The binder covered a patch where several helices and their connecting loops met, offering aromatic and aliphatic side chains bordered by charged ones. The target was an Insolitispirillum peregrinum protein annotated as a Tat (twin-arginine translocation) pathway signal sequence. All structures and binding effects described here were inferred by computation, not observed.

Target sequence: MVSLSRRSFLRASTAVATAAVVGVGSLMPSPSQAATQLIAWDKAVPPADYPERVIGKVDAPVTIIEYSSLTCGHCATFHNEVLPMVKEKLLDTGKARLVVRDFPLDQYAFAAALIARRAPKESYEGLVATYFAQQHVWTRSEKPVDTLKQYALLSGMSVQDVEAALKDDALFQAIRQVQISAGSAYGIKATPTFVVEGKVVEGVQSYDTLKAMVEAAKK

Starting binder: MKELLRELFAEYRGDPDRVIFMLGVLLNTPEFPMPGPGTDPREALARLDPELRREFEEVYEEFRR

The binder had 65 residues, and every higher residue number below belongs to the target. Each mutant was built from, and compared with, the best binder so far, called the working design.

## Mutant 1: R18T, F32R, P37F

R18, in the binder's second helix, formed a salt bridge with target D169, lay against F172 and hydrogen-bonded to the backbone of L166 and K167. In the long loop after that helix, F32 rested on Q107, and P37 on F103 and Q179.

The modelled interaction became much weaker, and no reliable binding pose emerged. Threonine lacks arginine's reach and charge, a plausible cause, though the loop mutations may have contributed.

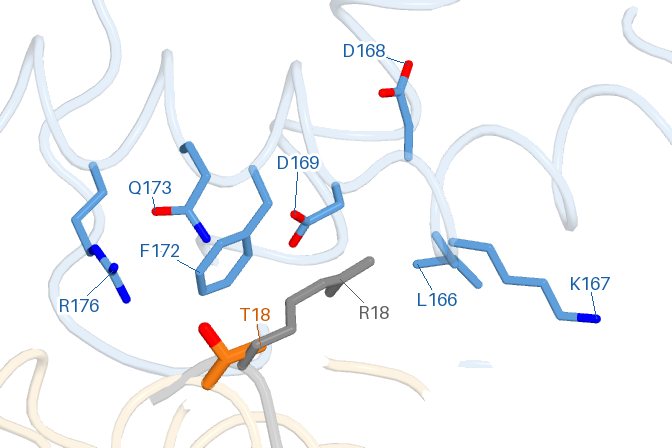
R18T is overlaid on the earlier pose near target L166, D169 and F172, with the old side chain gray, the new one orange and target residues blue. Only one of the repeated predictions is pictured each time, with dashes for its possible hydrogen bonds; the text counts only contacts that most of the models share.

## Mutant 2: G24D, F32Y

G24, in the second helix, only grazed target Y108, while F32 lay against Q107.

This pair weakened the modelled interaction and left the binder's placement uncertain. A charged aspartate may have been hard to accommodate beside the Y108 ring, but the hydroxyl added at position 32 could also have mattered.

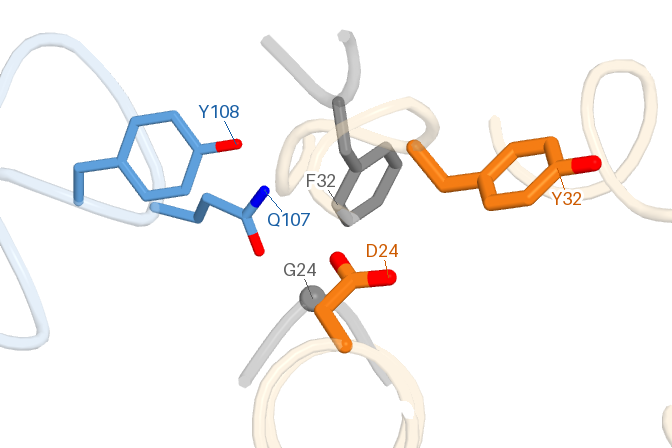
G24D and F32Y are shown with target Q107 and Y108.

## Mutant 3: Y12E, P30D, M34K

Y12, in the first helix, brushed target K167 and D169. In the loop, P30 sat against E142 and P144, and M34 against D106 and Q107.

The result was a far weaker modelled interaction, with no dependable pose. Both new acids replaced residues near target acids, so charge repulsion was one possible explanation.

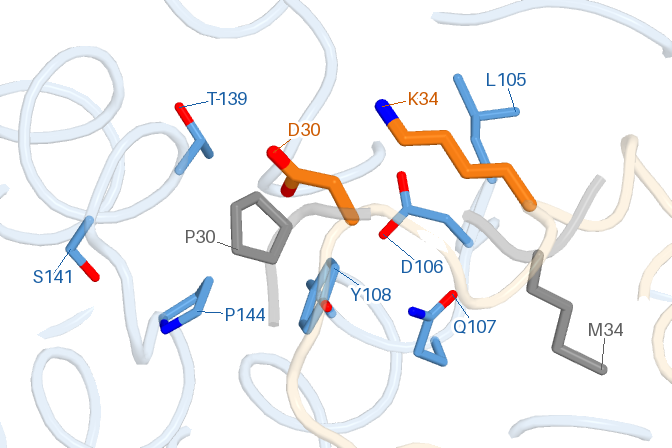
M34K and P30D appear with target D106, Q107, Y108 and P144.

## Mutant 4: N28D, M34P

N28, just past the second helix, lay against target K143 and V145 and hydrogen-bonded to D146 and the V145 backbone. M34 rested on D106 and Q107.

The modelled interaction grew much stronger, and this mutant became the working design. D28 hydrogen-bonded to the backbone of both V145 and D146, at the start of a target helix, where exposed amide groups tend to welcome a carboxylate. P34 made only light contact, but its neighbor P33 now met Y108, while P37 left F103. Helix capping and a stiffer loop may both have helped; neither mutation was tested alone.

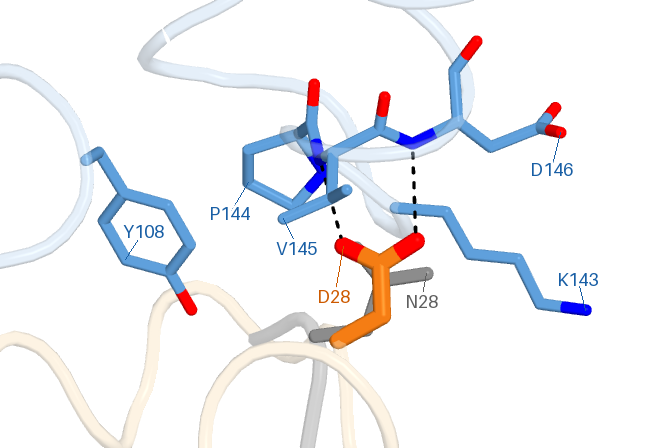
N28D is shown beside target K143, P144, V145 and D146.

## Mutant 5: M22E, G24A, P37E, G38A

In the second helix, M22 skimmed target L166 and K167, and G24 had no lasting contact. In the loop, P37 lay against L105, while G38 had no regular partner.

Together these mutations strengthened the modelled interaction, and all were carried forward. A24 settled against Q107, and its backbone hydrogen-bonded to Y108, as did that of F32. P35 also reached Y108 and P30 reached S141, although R18 lost its bond to K167 and V25 left L166. E22, E37 and A38 touched the target only lightly. Alanine may have steadied the helix and filled a small space ill suited to aspartate, but its share of the gain was unknown.

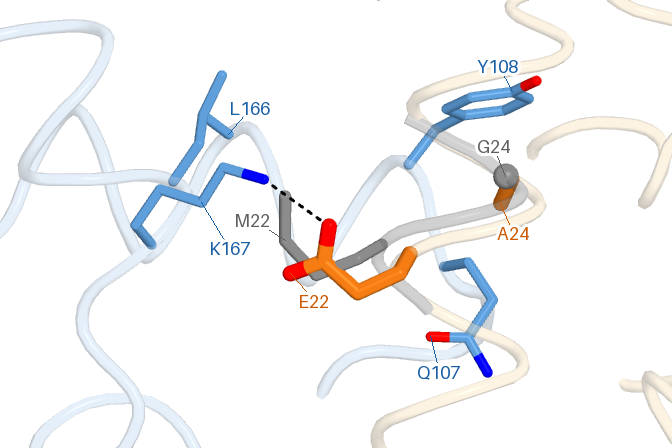
G24A and M22E are drawn with target Q107, Y108, L166 and K167.

## Mutant 6: D28E, P30A, A38Y

D28 bonded to the backbone of target V145 and D146, P30 rested on S141, E142 and P144, and A38 grazed L105.

Here the modelled interaction weakened sharply, and the binder shifted. E28 kept the bond to V145 but not to D146, A30 had no steady contact, and Y38 still only grazed L105. A24 also lost its bond to Y108. The longer acid probably fitted the helix end less well, and removing the proline ring may have loosened the loop.

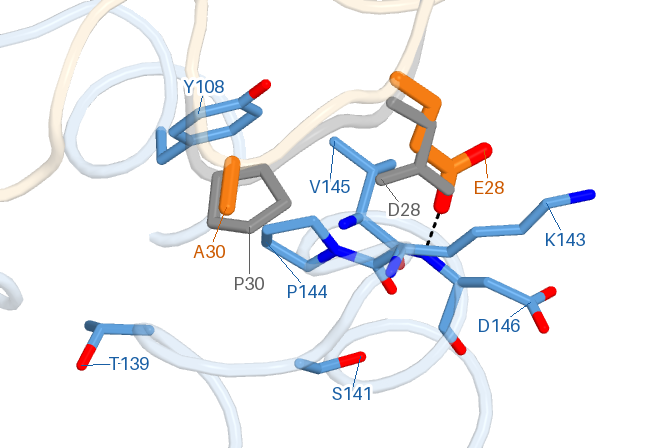
D28E and P30A are shown near target S141, P144, V145 and D146.

## Mutant 7: T39V, L48Y, Y60L

T39 sat in the loop, L48 in the third helix and Y60 in the fourth. None had a persistent contact with the target.

The modelled interaction came out stronger, making this the new working design. The new side chains also stayed clear of the target, but P41, in the third helix, now met Q107. Direct contacts of the mutated residues did not explain the gain, which may have reflected packing within the binder.

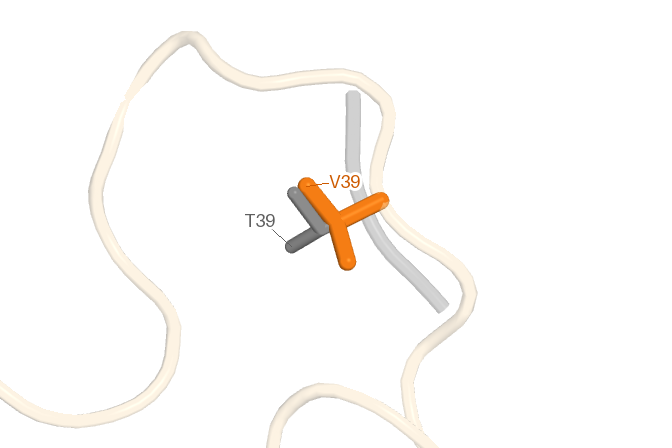
T39V is shown with no target residue close enough to be drawn.

## Mutant 8: I20R, G36R, E37S

I20, in the second helix, brushed target Q107. The backbone of G36 hydrogen-bonded to T71 and D106, and E37 lightly touched L105 and D106.

A much weaker modelled interaction followed, along with a shifted pose. R20 lay against Q107 and R36 against L105, but the backbone bonds at position 36 vanished and S37 had no stable contact. R18 also lost its bond to L166. Glycine may have allowed a close approach that arginine could not.

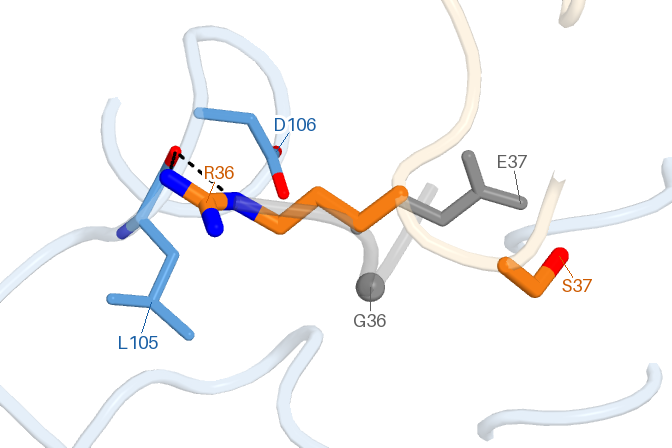
G36R and E37S appear near target L105 and D106, with the old binder overlaid on the new pose.

## Mutant 9: P35I, A38S

In the loop, P35 nestled against target T71, Y108 and T139, while A38 skimmed L105.

The modelled interaction was essentially unchanged, and the working design was kept. I35 and S38 reproduced the earlier contacts, suggesting that another nonpolar side chain could stand in for the ring at position 35.

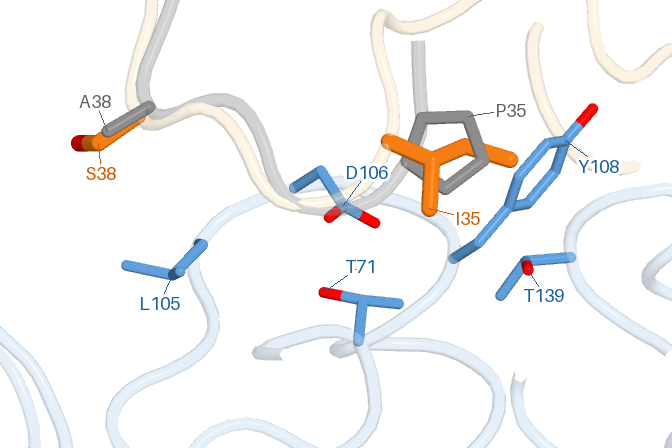
P35I and A38S are drawn with target T71, L105, Y108 and T139.

## Mutant 10: R18S, D28Y, E37M

R18 paired with target D169, lay against F172 and bonded to the L166 backbone. D28 capped the helix at V145 and D146, and E37 grazed L105 and D106.

These mutations left the modelled interaction far weaker, without a trustworthy pose. Serine could not be expected to replace the salt bridge, nor tyrosine the compact cap, so either loss might have been responsible.

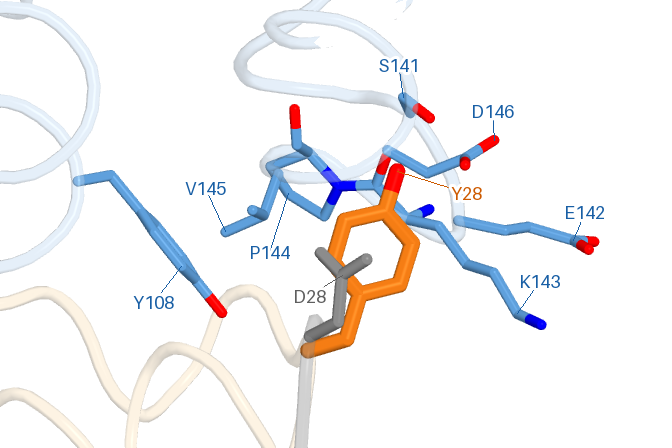
D28Y is overlaid on the earlier pose near target K143, V145 and D146.

## Mutant 11: D15E, I20F, A38E, P41N

D15, in the loop before the second helix, hydrogen-bonded to target Q173 and formed a salt bridge with R176. I20 brushed Q107, A38 brushed L105, and P41 rested on Q107.

The modelled interaction got weaker. E15 kept the Q173 bond but lost the salt bridge, and F20 and N41 made only glancing contact with Q107, although E38 now lay against L105. The lost bridge may have mattered, since a longer acid places the same charge differently.

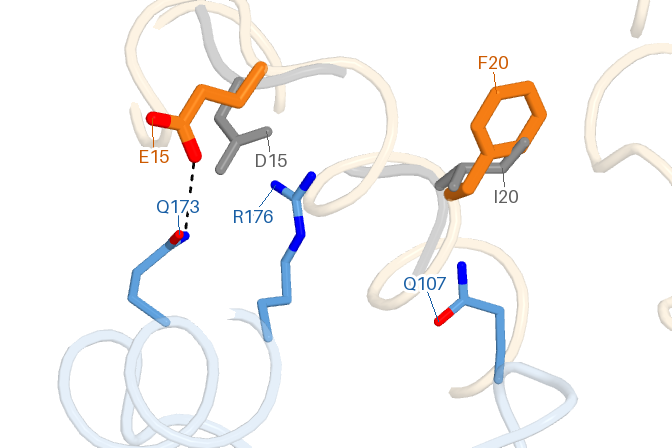
D15E and I20F are shown with target Q107, Q173 and R176.

## Mutant 12: D17H, E22R, D28S, T29I

In the second helix, D17 formed a salt bridge with target R176, and E22 skimmed L166. D28 held the backbone of V145 and D146, and the T29 backbone bonded to Y108.

A large drop in the modelled interaction resulted, and the binder could not be placed with confidence. Losing the carboxylates at positions 17 and 28 was a likely cause, though the mutations could not be separated.

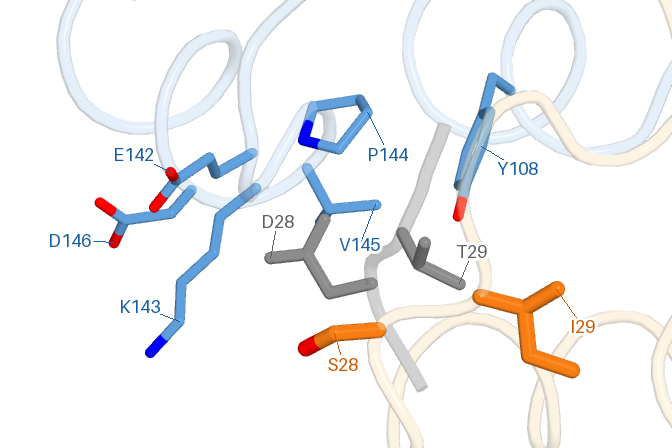
D28S and T29I are overlaid on the earlier pose near target Y108, V145 and D146.

## Mutant 13: R18Y, D28H

R18 engaged target L166, D169 and F172, while D28 lay against K143 and bonded to V145 and D146.

With both replaced, the modelled interaction was much weaker and no convincing pose was found. The rings probably could not supply the positive charge beside D169 or the negative charge at the helix end.

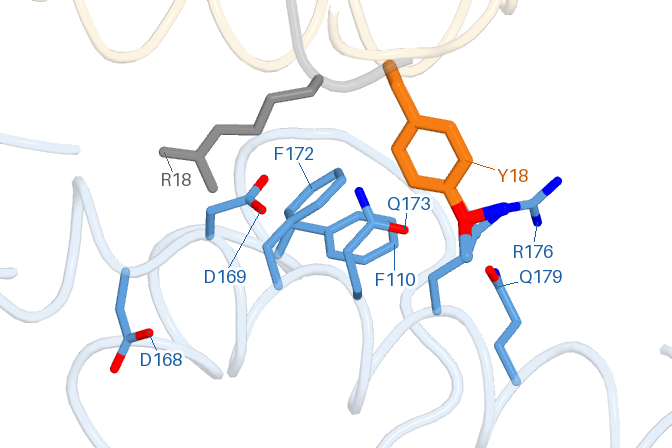
R18Y is drawn near target D169, F172 and R176.

## Mutant 14: D15T, R18Y, F21L

D15 bonded to target Q173 and R176, and R18 to D169 and L166. F21, in the second helix, filled a largely hydrophobic patch formed by Q107, F110, A111, L114 and F172.

The modelled interaction weakened greatly. Y18 still lay against D169 and F172 and bonded to the backbone from L166 to D168, but formed no salt bridge. T15 only brushed D169 and Q173, and L21 reached just Q107 and F172. The added hydrogen bonds apparently could not offset the lost charge pairs and poorer filling.

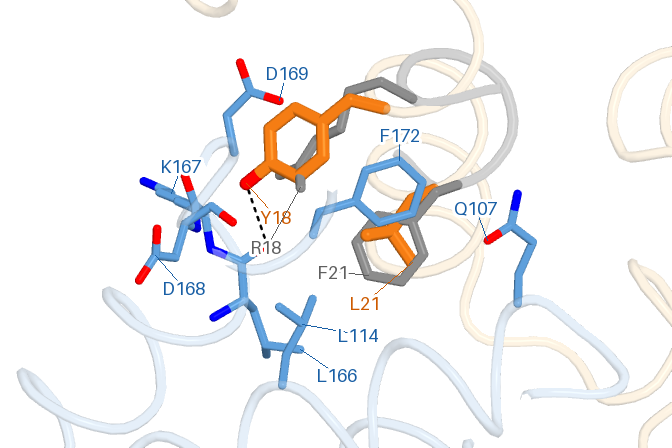
R18Y and F21L appear with target Q107, L114, D169 and F172.

## Mutant 15: T29V, E37H

T29 bonded through its backbone to target Y108, and E37 lightly touched L105 and D106.

The outcome was a weaker modelled interaction. Both new residues kept those contacts, but A24 lost its bond to Y108. The threonine hydroxyl may have helped shape the loop, though the contacts left the cause unclear.

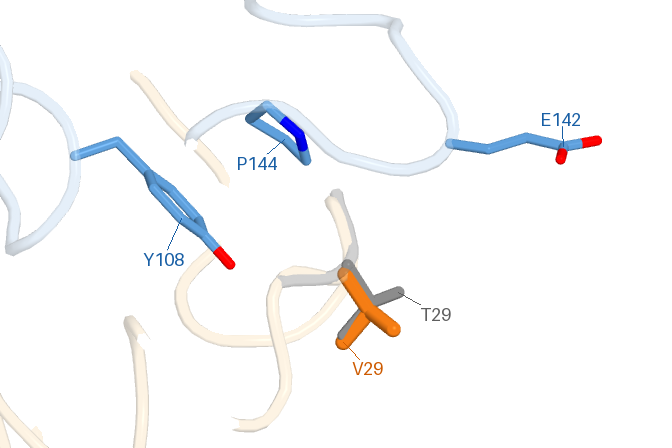
T29V is shown with target Y108, E142 and P144.

## Mutant 16: D28Q, P41M

D28 bonded to the backbone of target V145 and D146, and P41 rested on Q107.

The modelled interaction became far weaker. Q28 kept the backbone bonds and added another hydrogen bond to D146, and M41 still met Q107, but P30 lost S141 and E142. A longer, neutral side chain may have displaced the loop, although losing proline 41 could also have contributed.

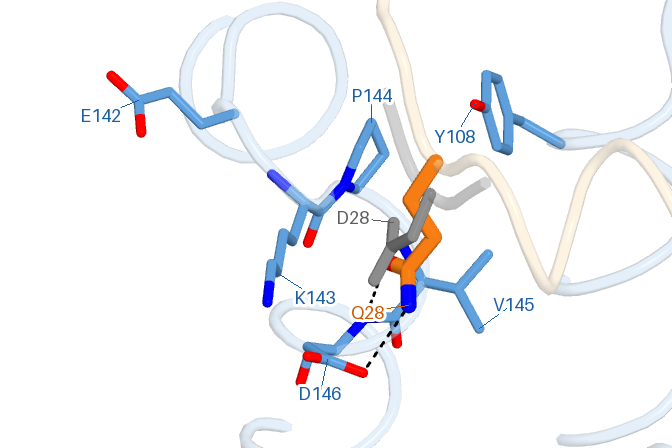
D28Q is drawn beside target K143, V145 and D146.

## The final design

Mutant 7 was the best overall, with a confidently predicted interface and a much stronger modelled interaction than the starting binder. It carried M22E, G24A, N28D, M34P, P37E, G38A, T39V, L48Y and Y60L.

Final binder: MKELLRELFAEYRGDPDRVIFELAVLLDTPEFPPPGEAVDPREALARYDPELRREFEEVLEEFRR

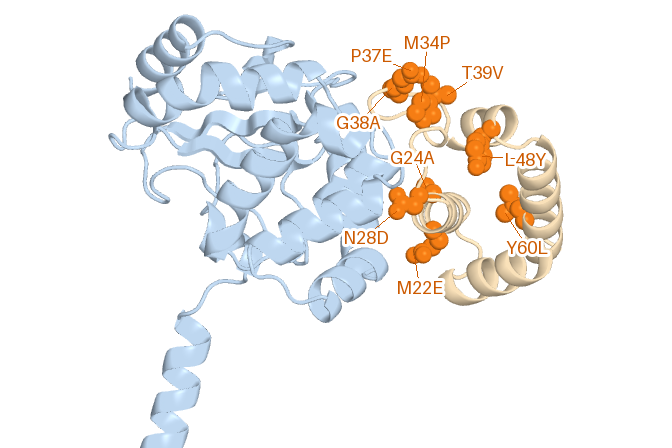
The whole final complex is shown with the target pale blue, the binder pale orange and side chains that differ from the start as orange spheres.

## What the target wanted

Because mutations always came in groups, preferences at single positions remained inferences. In and beside the second helix, the predictions favored a large aromatic residue at binder position 21 for the patch around target F110, L114 and F172. Around it they favored arginine at 18 for D169, aspartates at 15 and 17 for R176, and a small alanine at 24 beside Q107 and Y108.

In the long loop, they favored aspartate at 28 to cap the target helix at V145 and D146, threonine at 29, and prolines at 30, 33 and 34. Position 35 accepted proline or isoleucine against Y108, while glycine at 36 let the backbone reach T71 and D106.

The predictions argued against removing the charge at 18, lengthening or neutralizing the aspartates at 15 and 28, shrinking F21, placing acids at 24 or 30, and adding bulk at 36.